# Side-chain replacements in a nanobody against Frizzled-4

The target was the FZ domain of human Frizzled-4.

Target sequence: EEERRCDPIRISMCQNLGYNVTKMPNLVGHELQTDAELQLTTFTPLIQYGCSSQLQFFLCSVYVPMCTEKINIPIGPCGGMCLSVKRRCEPVLKEFGFAWPESLNCSKFPPQNDHNHMCMEG

Starting nanobody, numbered sequentially rather than by an antibody scheme: EVQLVESGGGLVQPGRSLTLSCAASGFTFSSYLMGWYRQAPGKQRELVAAIGKGLIYYADSVKGRFTISRDNAKNSIYLQMNSLRPEDTALYYCAATRWSRRDLEQYWGQGTQVTVSS

Computed backbone of the complex, before any changes:
């Protein structure tokens, strides 16, 4: 019936980050990795600016969340990692005339020590 | 209706120059990060250059050879491509991006082909 629970990550900027499988839909609602990839590539200038060393991992954890056979739900970032990235990168977005989007609102991600919700710290 | 229309692609010899243009409509042009992306056959799309408020970005592979510019009065961006190499062969896309509290807004053009070949 369900023959596969996890798919290989096909988005090159998200390879070699410590996990290699994901499952759609991602944490922003994309059904296909190709849609996730198109949106992810728009963050390249911010990543290259280097506001946070965790930014690329954080974004990948949202757009291609980790999949494991042990848990039915894709695993995304912890709220603490989101806050750490936001603290460093939101001022840079504001300098460019932009804002931190609601889809990346840190309150939607679980805390690190939540017994009921696994999440990644990077 | 949002439209991004690229032009200026073509076949050129290595070492020559080409200018790409992108005309935009249907949104407040000055409030978006505008960019050029390219996709070679069998490769994933990569950002080449971007321009916005306080930001000009170039990929390492094109620094010193490509120049992005923006004309808000004409709602257009341009990519001046000098010293072209065969490796620059790709479909070049214009894109508009804005990070807002509501969400990420992203629009793409249909692309213009650049072929660098002897």
């Amino acid at each position: 019936e369900e023959e596969r629970r996890c798919d290989p990550i096909r988005i090159s900027m998200c390879q070699n980050l410590g996990y290699n499988v994901t499952k759609m839909p991602n944490l922003v609602g994309h059904e296909l990795q190709t849609d996730a990839e198109l949106q992810l590539t728009t963050f390249t200038p911010l990543i290259q600016y280097g506001c946070s060393s965790q930014l690329q991992f954080f974004l990948c954890s949202v757009y291609v969340p980790m999949c494991t056979e042990k848990i039915n739900i894709p695993i995304g970032p912890c709220g603490g990692m989101c806050l750490s990235v936001k603290r460093r990168c939101e001022p840079v977005l504001k300098e460019f005339g932009f804002a931190w989007p609601e889809s990346l609102n840190c309150s939607k991600f679980p805390p690190q020590n939540d017994h009921n919700h696994m999440c990644m710290e990077g | 209706e949002v439209q991004l229309v690229e032009s200026g692609g073509g076949l050129v010899q290595p070492g020559r120059s080409l200018t790409l243009s992108c005309a935009a409509s249907g949104f407040t042009f000055s409030s978006y990060l505008m960019g050029w992306y390219r996709q070679a056959p069998g490769k994933q799309r990569e950002l080449v250059a971007a321009i916005g408020k306080g930001l000009i970005y170039y990929a390492d592979s094109v620094k010193g050879r490509f120049t992005i510019s923006r004309d808000n009065a004409k709602n257009s961006i341009y990519l001046q491509m000098n010293s072209l190499r065969p490796e620059d062969t790709a479909l070049y896309y214009c894109a508009a991006t804005r990070w807002s509290r509501r969400d990420l807004e992203q629009y793409w053009g249909q692309g213009t082909q650049v072929t660098v070949s002897s």

All structures and binding outcomes here were predicted from models of the complex, not measured.

## Step 1: Arginine 101 to valine and leucine 104 to asparagine

Changing arginine 101 to valine and leucine 104 to asparagine in the binder's CDR3 loop deserved a look, because it improved predicted binding. Leu104 had rested against target Gln39 and Phe43, whereas Asn104 hydrogen-bonded to target Thr42 and, through its backbone, to Gln39. Arg101 had made a backbone hydrogen bond with target Glu102; Val101 lay against that residue and bonded to the backbone of target Ser103.

A small amide plausibly suited the hydroxyl of target Thr42, but the replacements came together and the binder shifted, so neither could take sole credit. Both were carried forward.

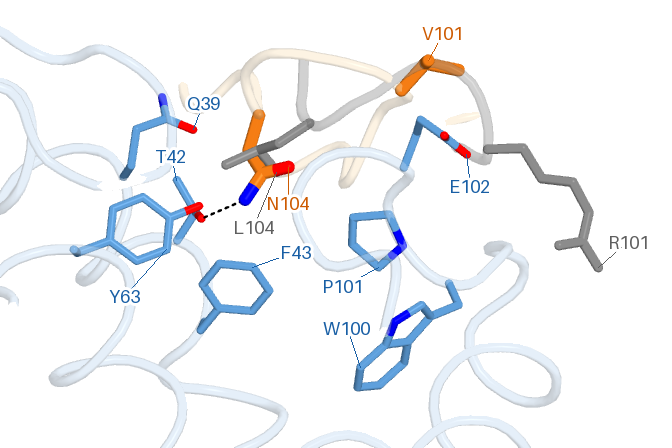
Leucine 104 to asparagine and arginine 101 to valine, with old side chains gray, new ones orange, and target residues including Gln39, Thr42 and Glu102 blue. The close-ups each come from a single predicted structure, whose polar contacts are dashed; the discussion ignores those that don't recur across predictions.

## Step 2: Serine 31 to tyrosine and tyrosine 57 to leucine

With serine 31 changed to tyrosine and tyrosine 57 to leucine, predicted affinity was roughly maintained. In CDR1, either residue at position 31 only grazed target Phe98. In CDR2, Leu57 gave up the tyrosine's hydrogen bond to target Gln48, kept contact with target Tyr49 and reached Pro45. New nonpolar contact may have offset the lost bond. Neither replacement was kept.

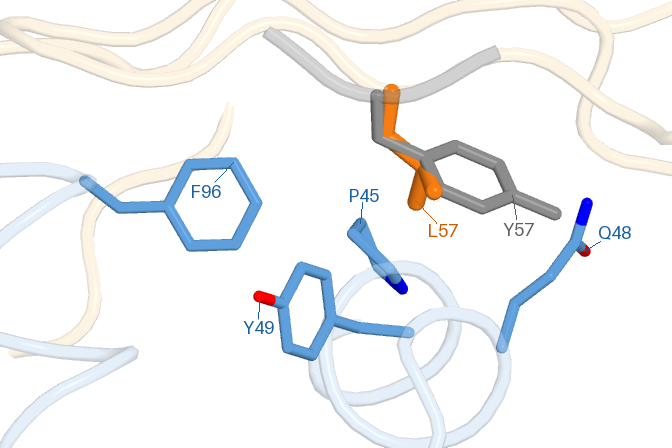
Tyrosine 57 to leucine, beside target Pro45, Gln48, Tyr49 and Phe96.

## Step 3: Glycine 54 to arginine and asparagine 104 to tyrosine

Changing glycine 54 to arginine and asparagine 104 to tyrosine produced looser predicted binding than the best design so far. Arg54 in CDR2 preserved the backbone hydrogen bond to target Glu95 and added a salt bridge with it. Tyr104 lay against target Gln39, Phe43 and Pro101 and bonded to Ser103, but lost the asparagine's bonds to Gln39 and Thr42. That loss may have outweighed the gains, and the pair was dropped.

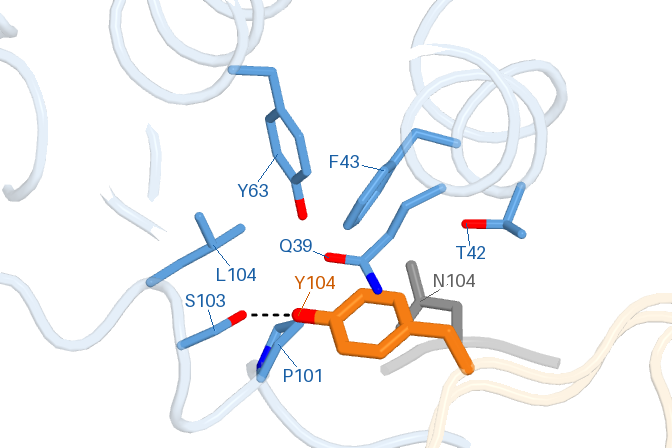
Asparagine 104 to tyrosine, among target Gln39, Thr42, Phe43, Pro101 and Ser103.

## Step 4: Arginine 98 to tyrosine

Basically, changing arginine 98 to tyrosine nudged predicted binding slightly upward. Both side chains at this CDR3 position leaned on target Phe98, so the partner was unchanged. An aromatic ring may simply have been a better neighbour for that nonpolar ring than a flexible, charged arginine. Tyr98 was carried forward.

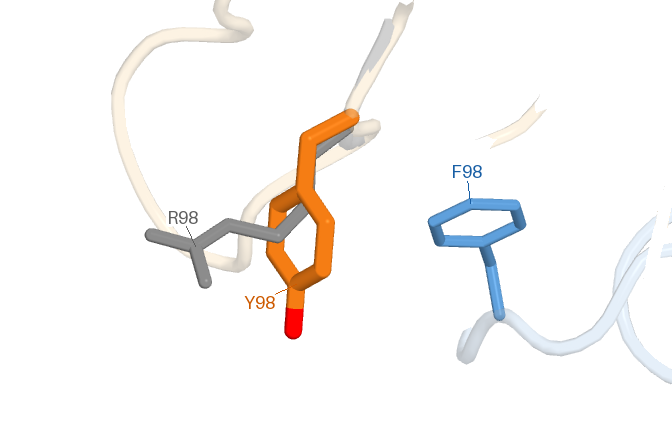
Arginine 98 to tyrosine in the binder, next to the target's Phe98.

## Step 5: Glutamine 106 to leucine

Changing glutamine 106 to leucine merited attention, because it severely impaired predicted binding. Gln106 in CDR3 had touched target Thr42, and the leucine also reached target Leu38. The binder shifted, gaining framework contacts while its Leu33 left target Pro45 and Phe96 and its Lys53 lost a backbone bond to Phe96. The new contacts apparently came at the expense of more useful ones. Gln106 stayed.

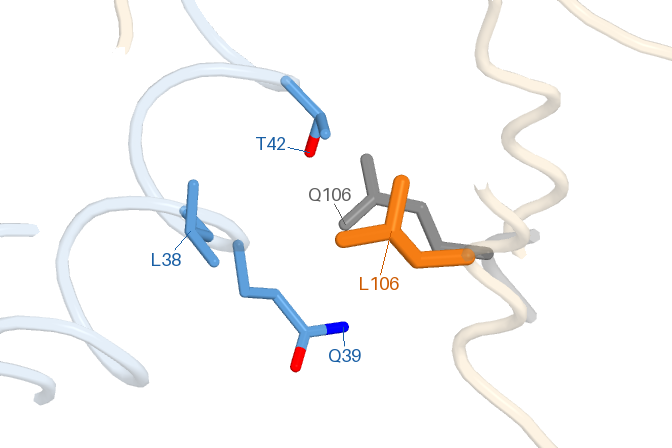
Glutamine 106 to leucine near target Leu38, Gln39 and Thr42, with the earlier binder superimposed on the new pose.

## Step 6: Tryptophan 99 to phenylalanine and arginine 102 to phenylalanine

With tryptophan 99 changed to phenylalanine and arginine 102 to phenylalanine, both in CDR3, predicted affinity increased. Phe99 retained contact with target Thr42, Phe43, Leu93 and Phe98, a largely hydrophobic patch, while giving up the tryptophan's wider reach and its hydrogen bond to the Thr42 backbone. Position 102 only skimmed the target before and after, and binder Asp103 gained a hydrogen bond to target His30.

The smaller ring may have fitted the patch more comfortably, though this step alone could not separate the replacements. Both were kept.

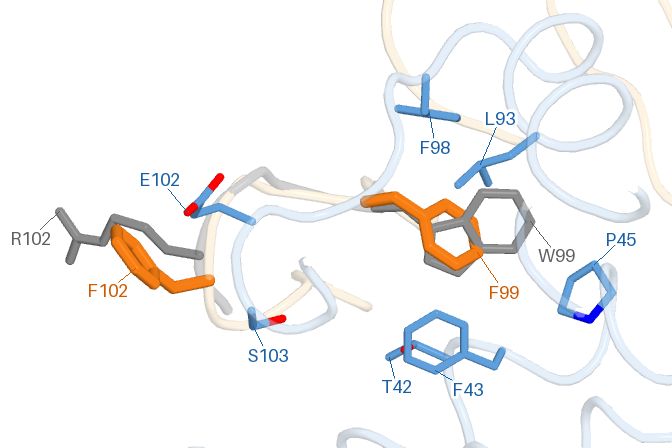
Tryptophan 99 to phenylalanine and arginine 102 to phenylalanine, with target residues including Phe43, Leu93, Phe98 and Ser103.

## Step 7: Serine 31 to lysine and asparagine 104 to tryptophan

Compared with the best design so far, changing serine 31 to lysine and asparagine 104 to tryptophan produced much looser predicted binding. Lys31, like the serine, hardly reached target Phe98. Trp104 exchanged the hydrogen bonds to target Gln39 and Thr42 for packing against Gln39, Phe43 and Pro101, and CDR2's backbone bonds to the target were rearranged. The bulky tryptophan was the likelier cause, and neither replacement was retained.

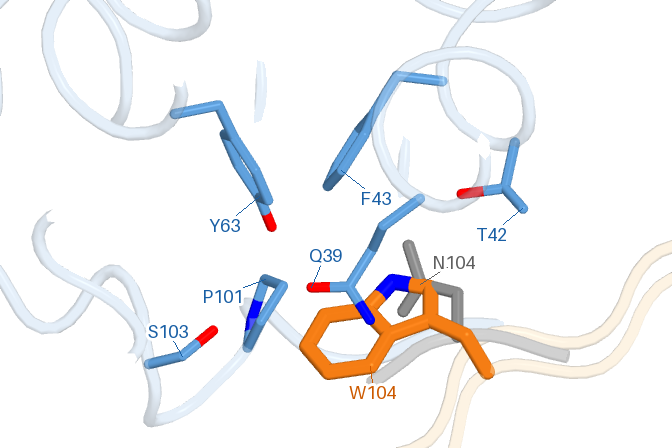
Asparagine 104 to tryptophan, beside target Gln39, Thr42, Phe43 and Pro101.

## Step 8: Glycine 54 to serine and phenylalanine 99 to tyrosine

In essence, changing glycine 54 to serine and phenylalanine 99 to tyrosine left predicted binding where it was. Both positions kept their contacts and added a hydrogen bond to the target's backbone, Ser54 at Glu95 and Tyr99 at Thr42. A hydroxyl must give up bonds to water to form such a link, which could explain the lack of benefit. The pair was set aside.

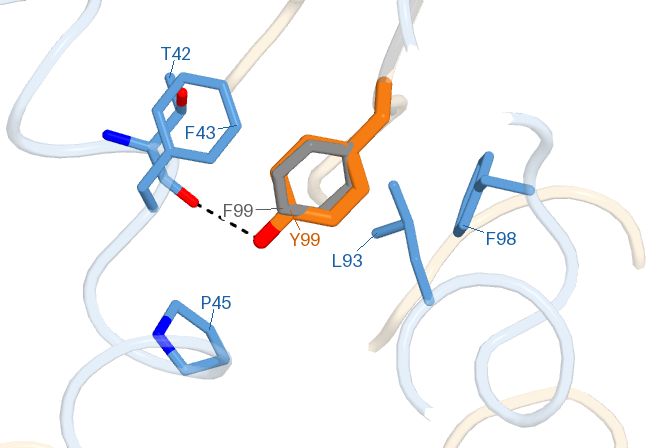
Phenylalanine 99 to tyrosine, among target Thr42, Phe43, Leu93 and Phe98.

## Step 9: Serine 31 to tyrosine

Changing serine 31 to tyrosine alone was informative, because it scarcely moved predicted binding. The larger side chain still only brushed target Phe98, suggesting that this position lay too near the edge of the interface to contribute much. Ser31 remained.

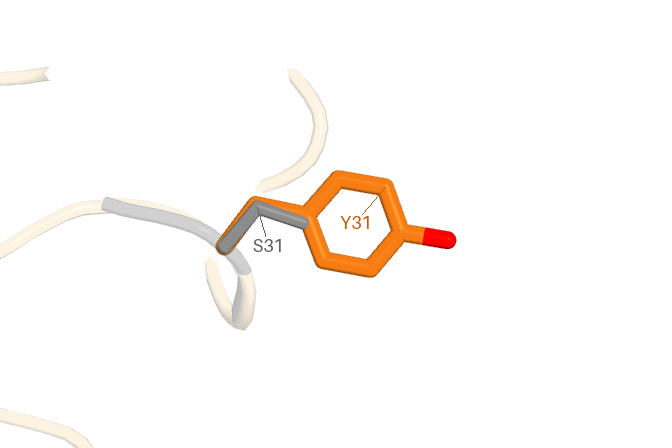
Serine 31 to tyrosine, with no target residue near enough to be drawn.

## Step 10: Glycine 52 to isoleucine and phenylalanine 99 to tyrosine

When glycine 52 was changed to isoleucine and phenylalanine 99 to tyrosine, predicted affinity fell sharply. Gly52 in CDR2 had made little contact, whereas Ile52 pressed against target Phe96 and Phe98. Binder Leu33 lost target Phe98, and binder Lys53 lost its backbone bond to Phe96. Tyr99 stayed on the hydrophobic patch and bonded to the backbones of target Thr42 and Leu46.

Since Tyr99 had been tolerated in step 8, crowding by the branched isoleucine seemed the better explanation. Both replacements were discarded.

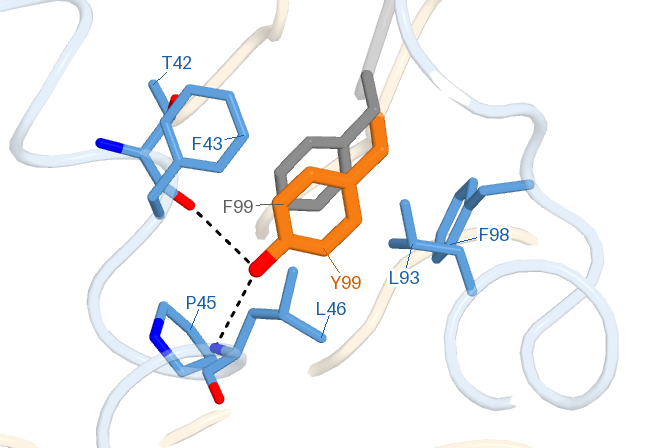
Phenylalanine 99 to tyrosine, with target Thr42, Phe43, Leu46, Leu93 and Phe98.

## Step 11: Asparagine 104 to phenylalanine

Changing asparagine 104 to phenylalanine gave far looser predicted binding than the best design so far. The ring settled against target Gln39, Phe43 and Pro101, but the hydrogen bonds to Gln39 and Thr42 disappeared, as did bonds made by binder Leu55 and Tyr57. This single replacement supported what steps 3 and 7 had suggested: aromatic packing here was a poor substitute for the small amide's polar contacts. Asn104 stayed.

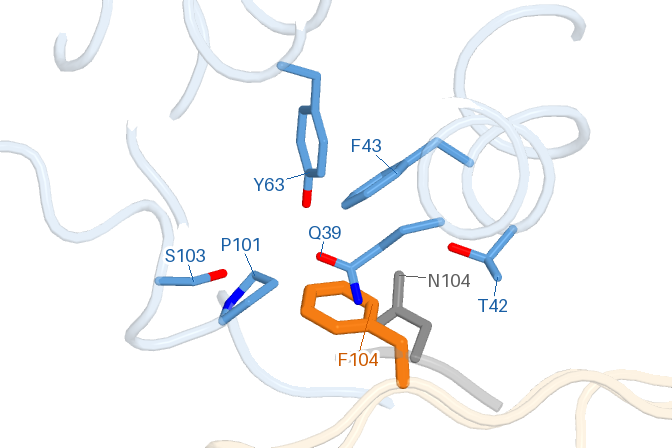
Asparagine 104 to phenylalanine, near target Gln39, Thr42, Phe43 and Pro101.

## Step 12: Glycine 54 to arginine and asparagine 104 to valine

Put simply, changing glycine 54 to arginine and asparagine 104 to valine pushed predicted binding steeply downward. Arg54 again formed a salt bridge with target Glu95, but without the glycine's backbone-to-backbone bond. Val104 touched target Gln39 and Pro101 and made neither of the asparagine's hydrogen bonds. The binder also shifted, drawing its Leu33 off target Pro45 and Phe96.

Valine is small, so lost polarity, and not just bulk, may have mattered at position 104, although Arg54 could have contributed. Neither was kept.

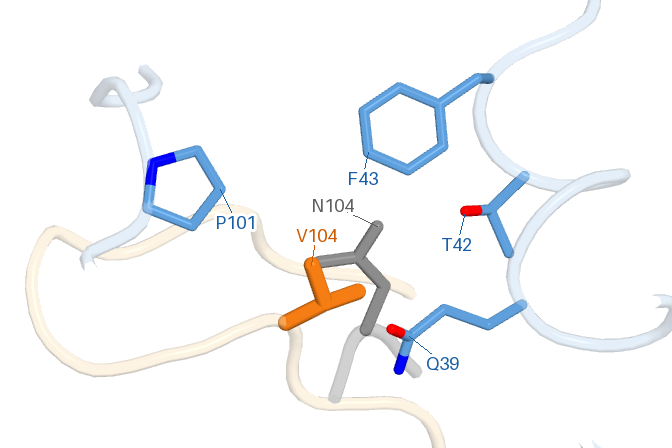
Asparagine 104 to valine, beside target Gln39, Thr42, Phe43 and Pro101.

## Step 13: Tyrosine 57 to leucine and threonine 97 to phenylalanine

Changing tyrosine 57 to leucine and threonine 97 to phenylalanine was worth examining, because it impaired predicted binding. Leu57 again lost the hydrogen bond to target Gln48. In CDR3, Thr97 had rested on target Thr42, while Phe97 spread onto Thr41 and Pro45 too. Binder Leu55 lost its backbone bond to target Glu95. Leu57 had been tolerated in step 2, so suspicion fell on the large ring at position 97. The pair was dropped.

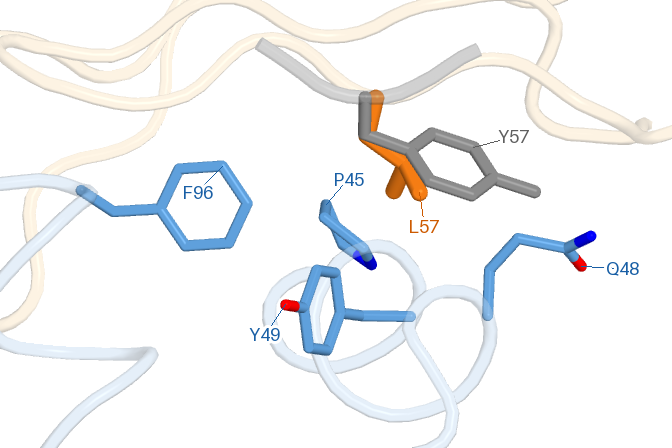
Tyrosine 57 to leucine, with target Pro45, Gln48, Tyr49 and Phe96.

## Step 14: Lysine 53 to valine and valine 101 to histidine

With lysine 53 changed to valine and valine 101 to histidine, predicted affinity held about steady. Position 53 in CDR2 still bonded to target Phe96 and touched Gly97, and position 101 still bonded to target Glu102 and Ser103. These hydrogen bonds ran from backbone to backbone, which probably explained why quite different side chains served equally well. Neither replacement was adopted.

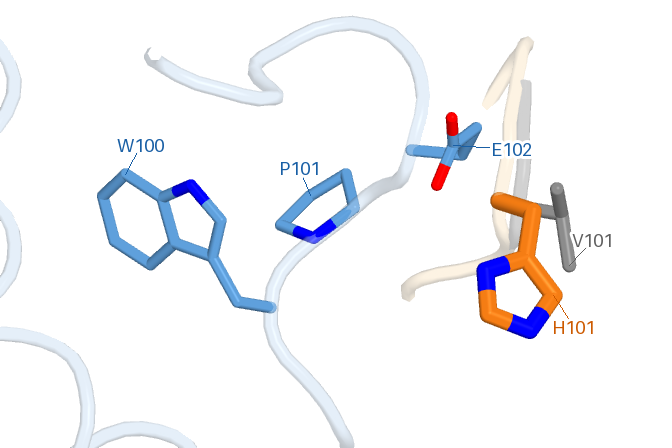
Valine 101 to histidine, alongside target Trp100, Pro101 and Glu102.

## Step 15: Glutamine 106 to aspartate

Relative to the best design so far, changing glutamine 106 to aspartate produced looser predicted binding. Both side chains touched target Thr42, although binder Thr97 lost its own contact with that residue. The contacts offered no clear explanation; a shorter, charged group may have been harder to accommodate than a neutral amide. Gln106 was retained.

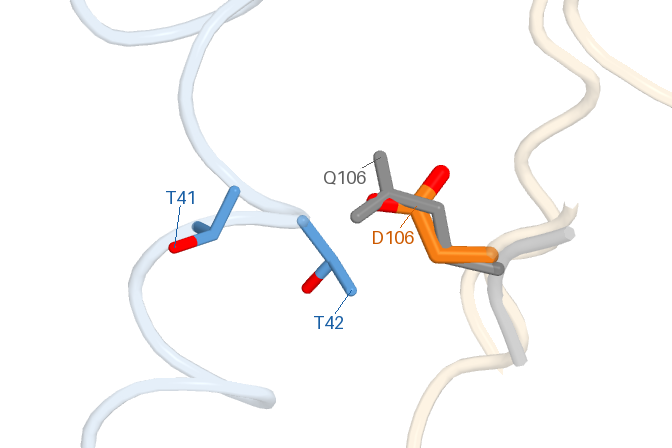
Glutamine 106 to aspartate, near target Thr41 and Thr42.

## Step 16: Threonine 97 to methionine

Basically, changing threonine 97 to methionine drove predicted binding far downward. The longer side chain met target Pro45 instead of Thr42, and hydrogen bonds to target Glu95, Gln48 and His30 were lost elsewhere. Together with step 13, this suggested that a large residue at position 97 disturbed the seating of the binder's loops. Thr97 stayed.

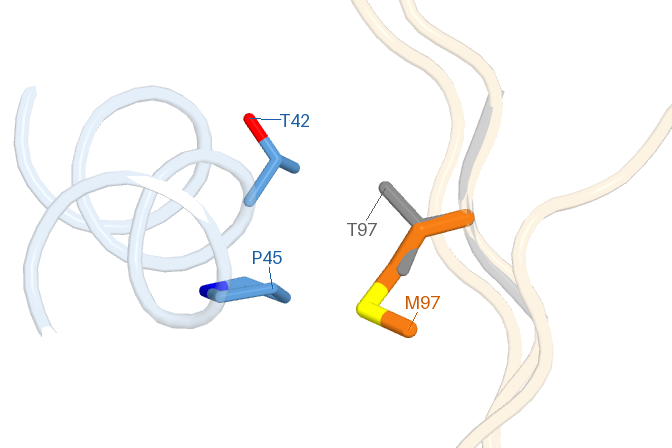
Threonine 97 to methionine, beside target Thr42 and Pro45.

## Step 17: Phenylalanine 99 to tryptophan

Changing phenylalanine 99 to tryptophan deserved a look, because it weakened predicted binding. The tryptophan recovered its bond to the backbone of target Thr42 and its reach to Pro45, Leu46 and Phe96, but binder Asp103 lost its bond to target His30 and its contact with Gln39. This partial reversal of step 6 isolated a preference for phenylalanine, perhaps because the smaller ring let the rest of CDR3 settle better. Phe99 was kept.

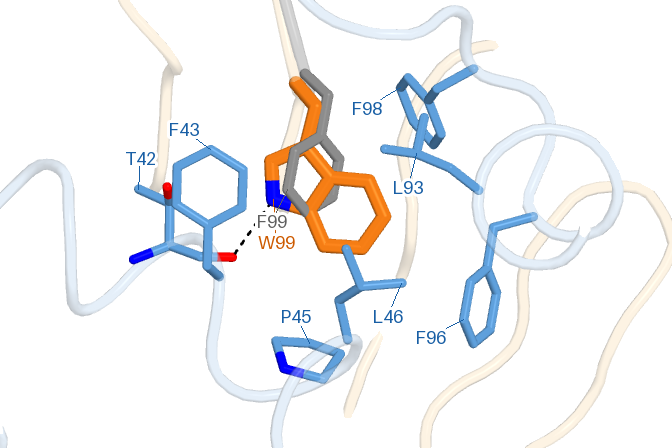
Phenylalanine 99 to tryptophan, among target residues including Thr42, Phe43, Leu46, Leu93, Phe96 and Phe98.

## The final design and what Frizzled-4 wants from a binder

The best design overall emerged from step 6: EVQLVESGGGLVQPGRSLTLSCAASGFTFSSYLMGWYRQAPGKQRELVAAIGKGLIYYADSVKGRFTISRDNAKNSIYLQMNSLRPEDTALYYCAATYFSVFDNEQYWGQGTQVTVSS

It combined arginine 98 to tyrosine, tryptophan 99 to phenylalanine, arginine 101 to valine, arginine 102 to phenylalanine and leucine 104 to asparagine, all in CDR3, and was predicted to bind far better than the starting nanobody.

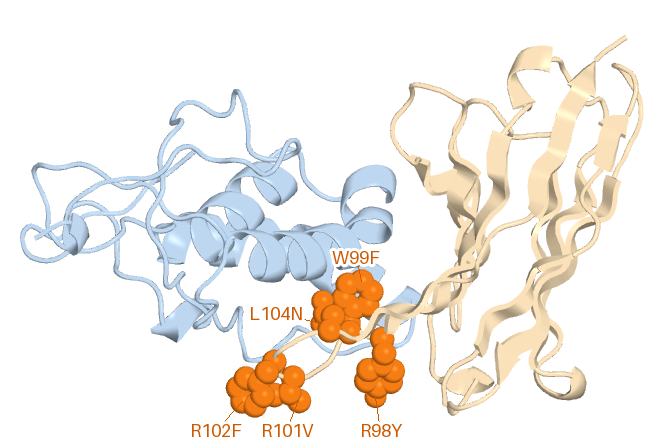
The final complex, with the target pale blue, the binder pale orange and side chains that differ from the start as orange spheres.

The predictions favored aromatic rings on the target's hydrophobic patch: binder Phe99 against target Phe43, Leu93 and Phe98, with a slight benefit from binder Tyr98 alongside. Around target Gln39 and Thr42 they favored neutral polar side chains, namely a hydrogen-bonding asparagine at binder position 104, a compact threonine at 97 and glutamine at 106.

They also favored preserving the backbone bonds from binder positions 53 to 55 to target Glu95 and Phe96, with binder Leu33 seated against target Pro45, Phe96 and Phe98. Binder positions 31, 53, 57 and 101 each tolerated an alternative, and the contribution of Phe102 remained uncertain.

The modelled outcomes argued against aromatic or nonpolar residues at 104, large residues at 97, leucine or aspartate at 106, tryptophan at 99 and probably bulk at 52. An added local contact tended not to improve predicted binding when it cost hydrogen bonds or packing elsewhere in the interface.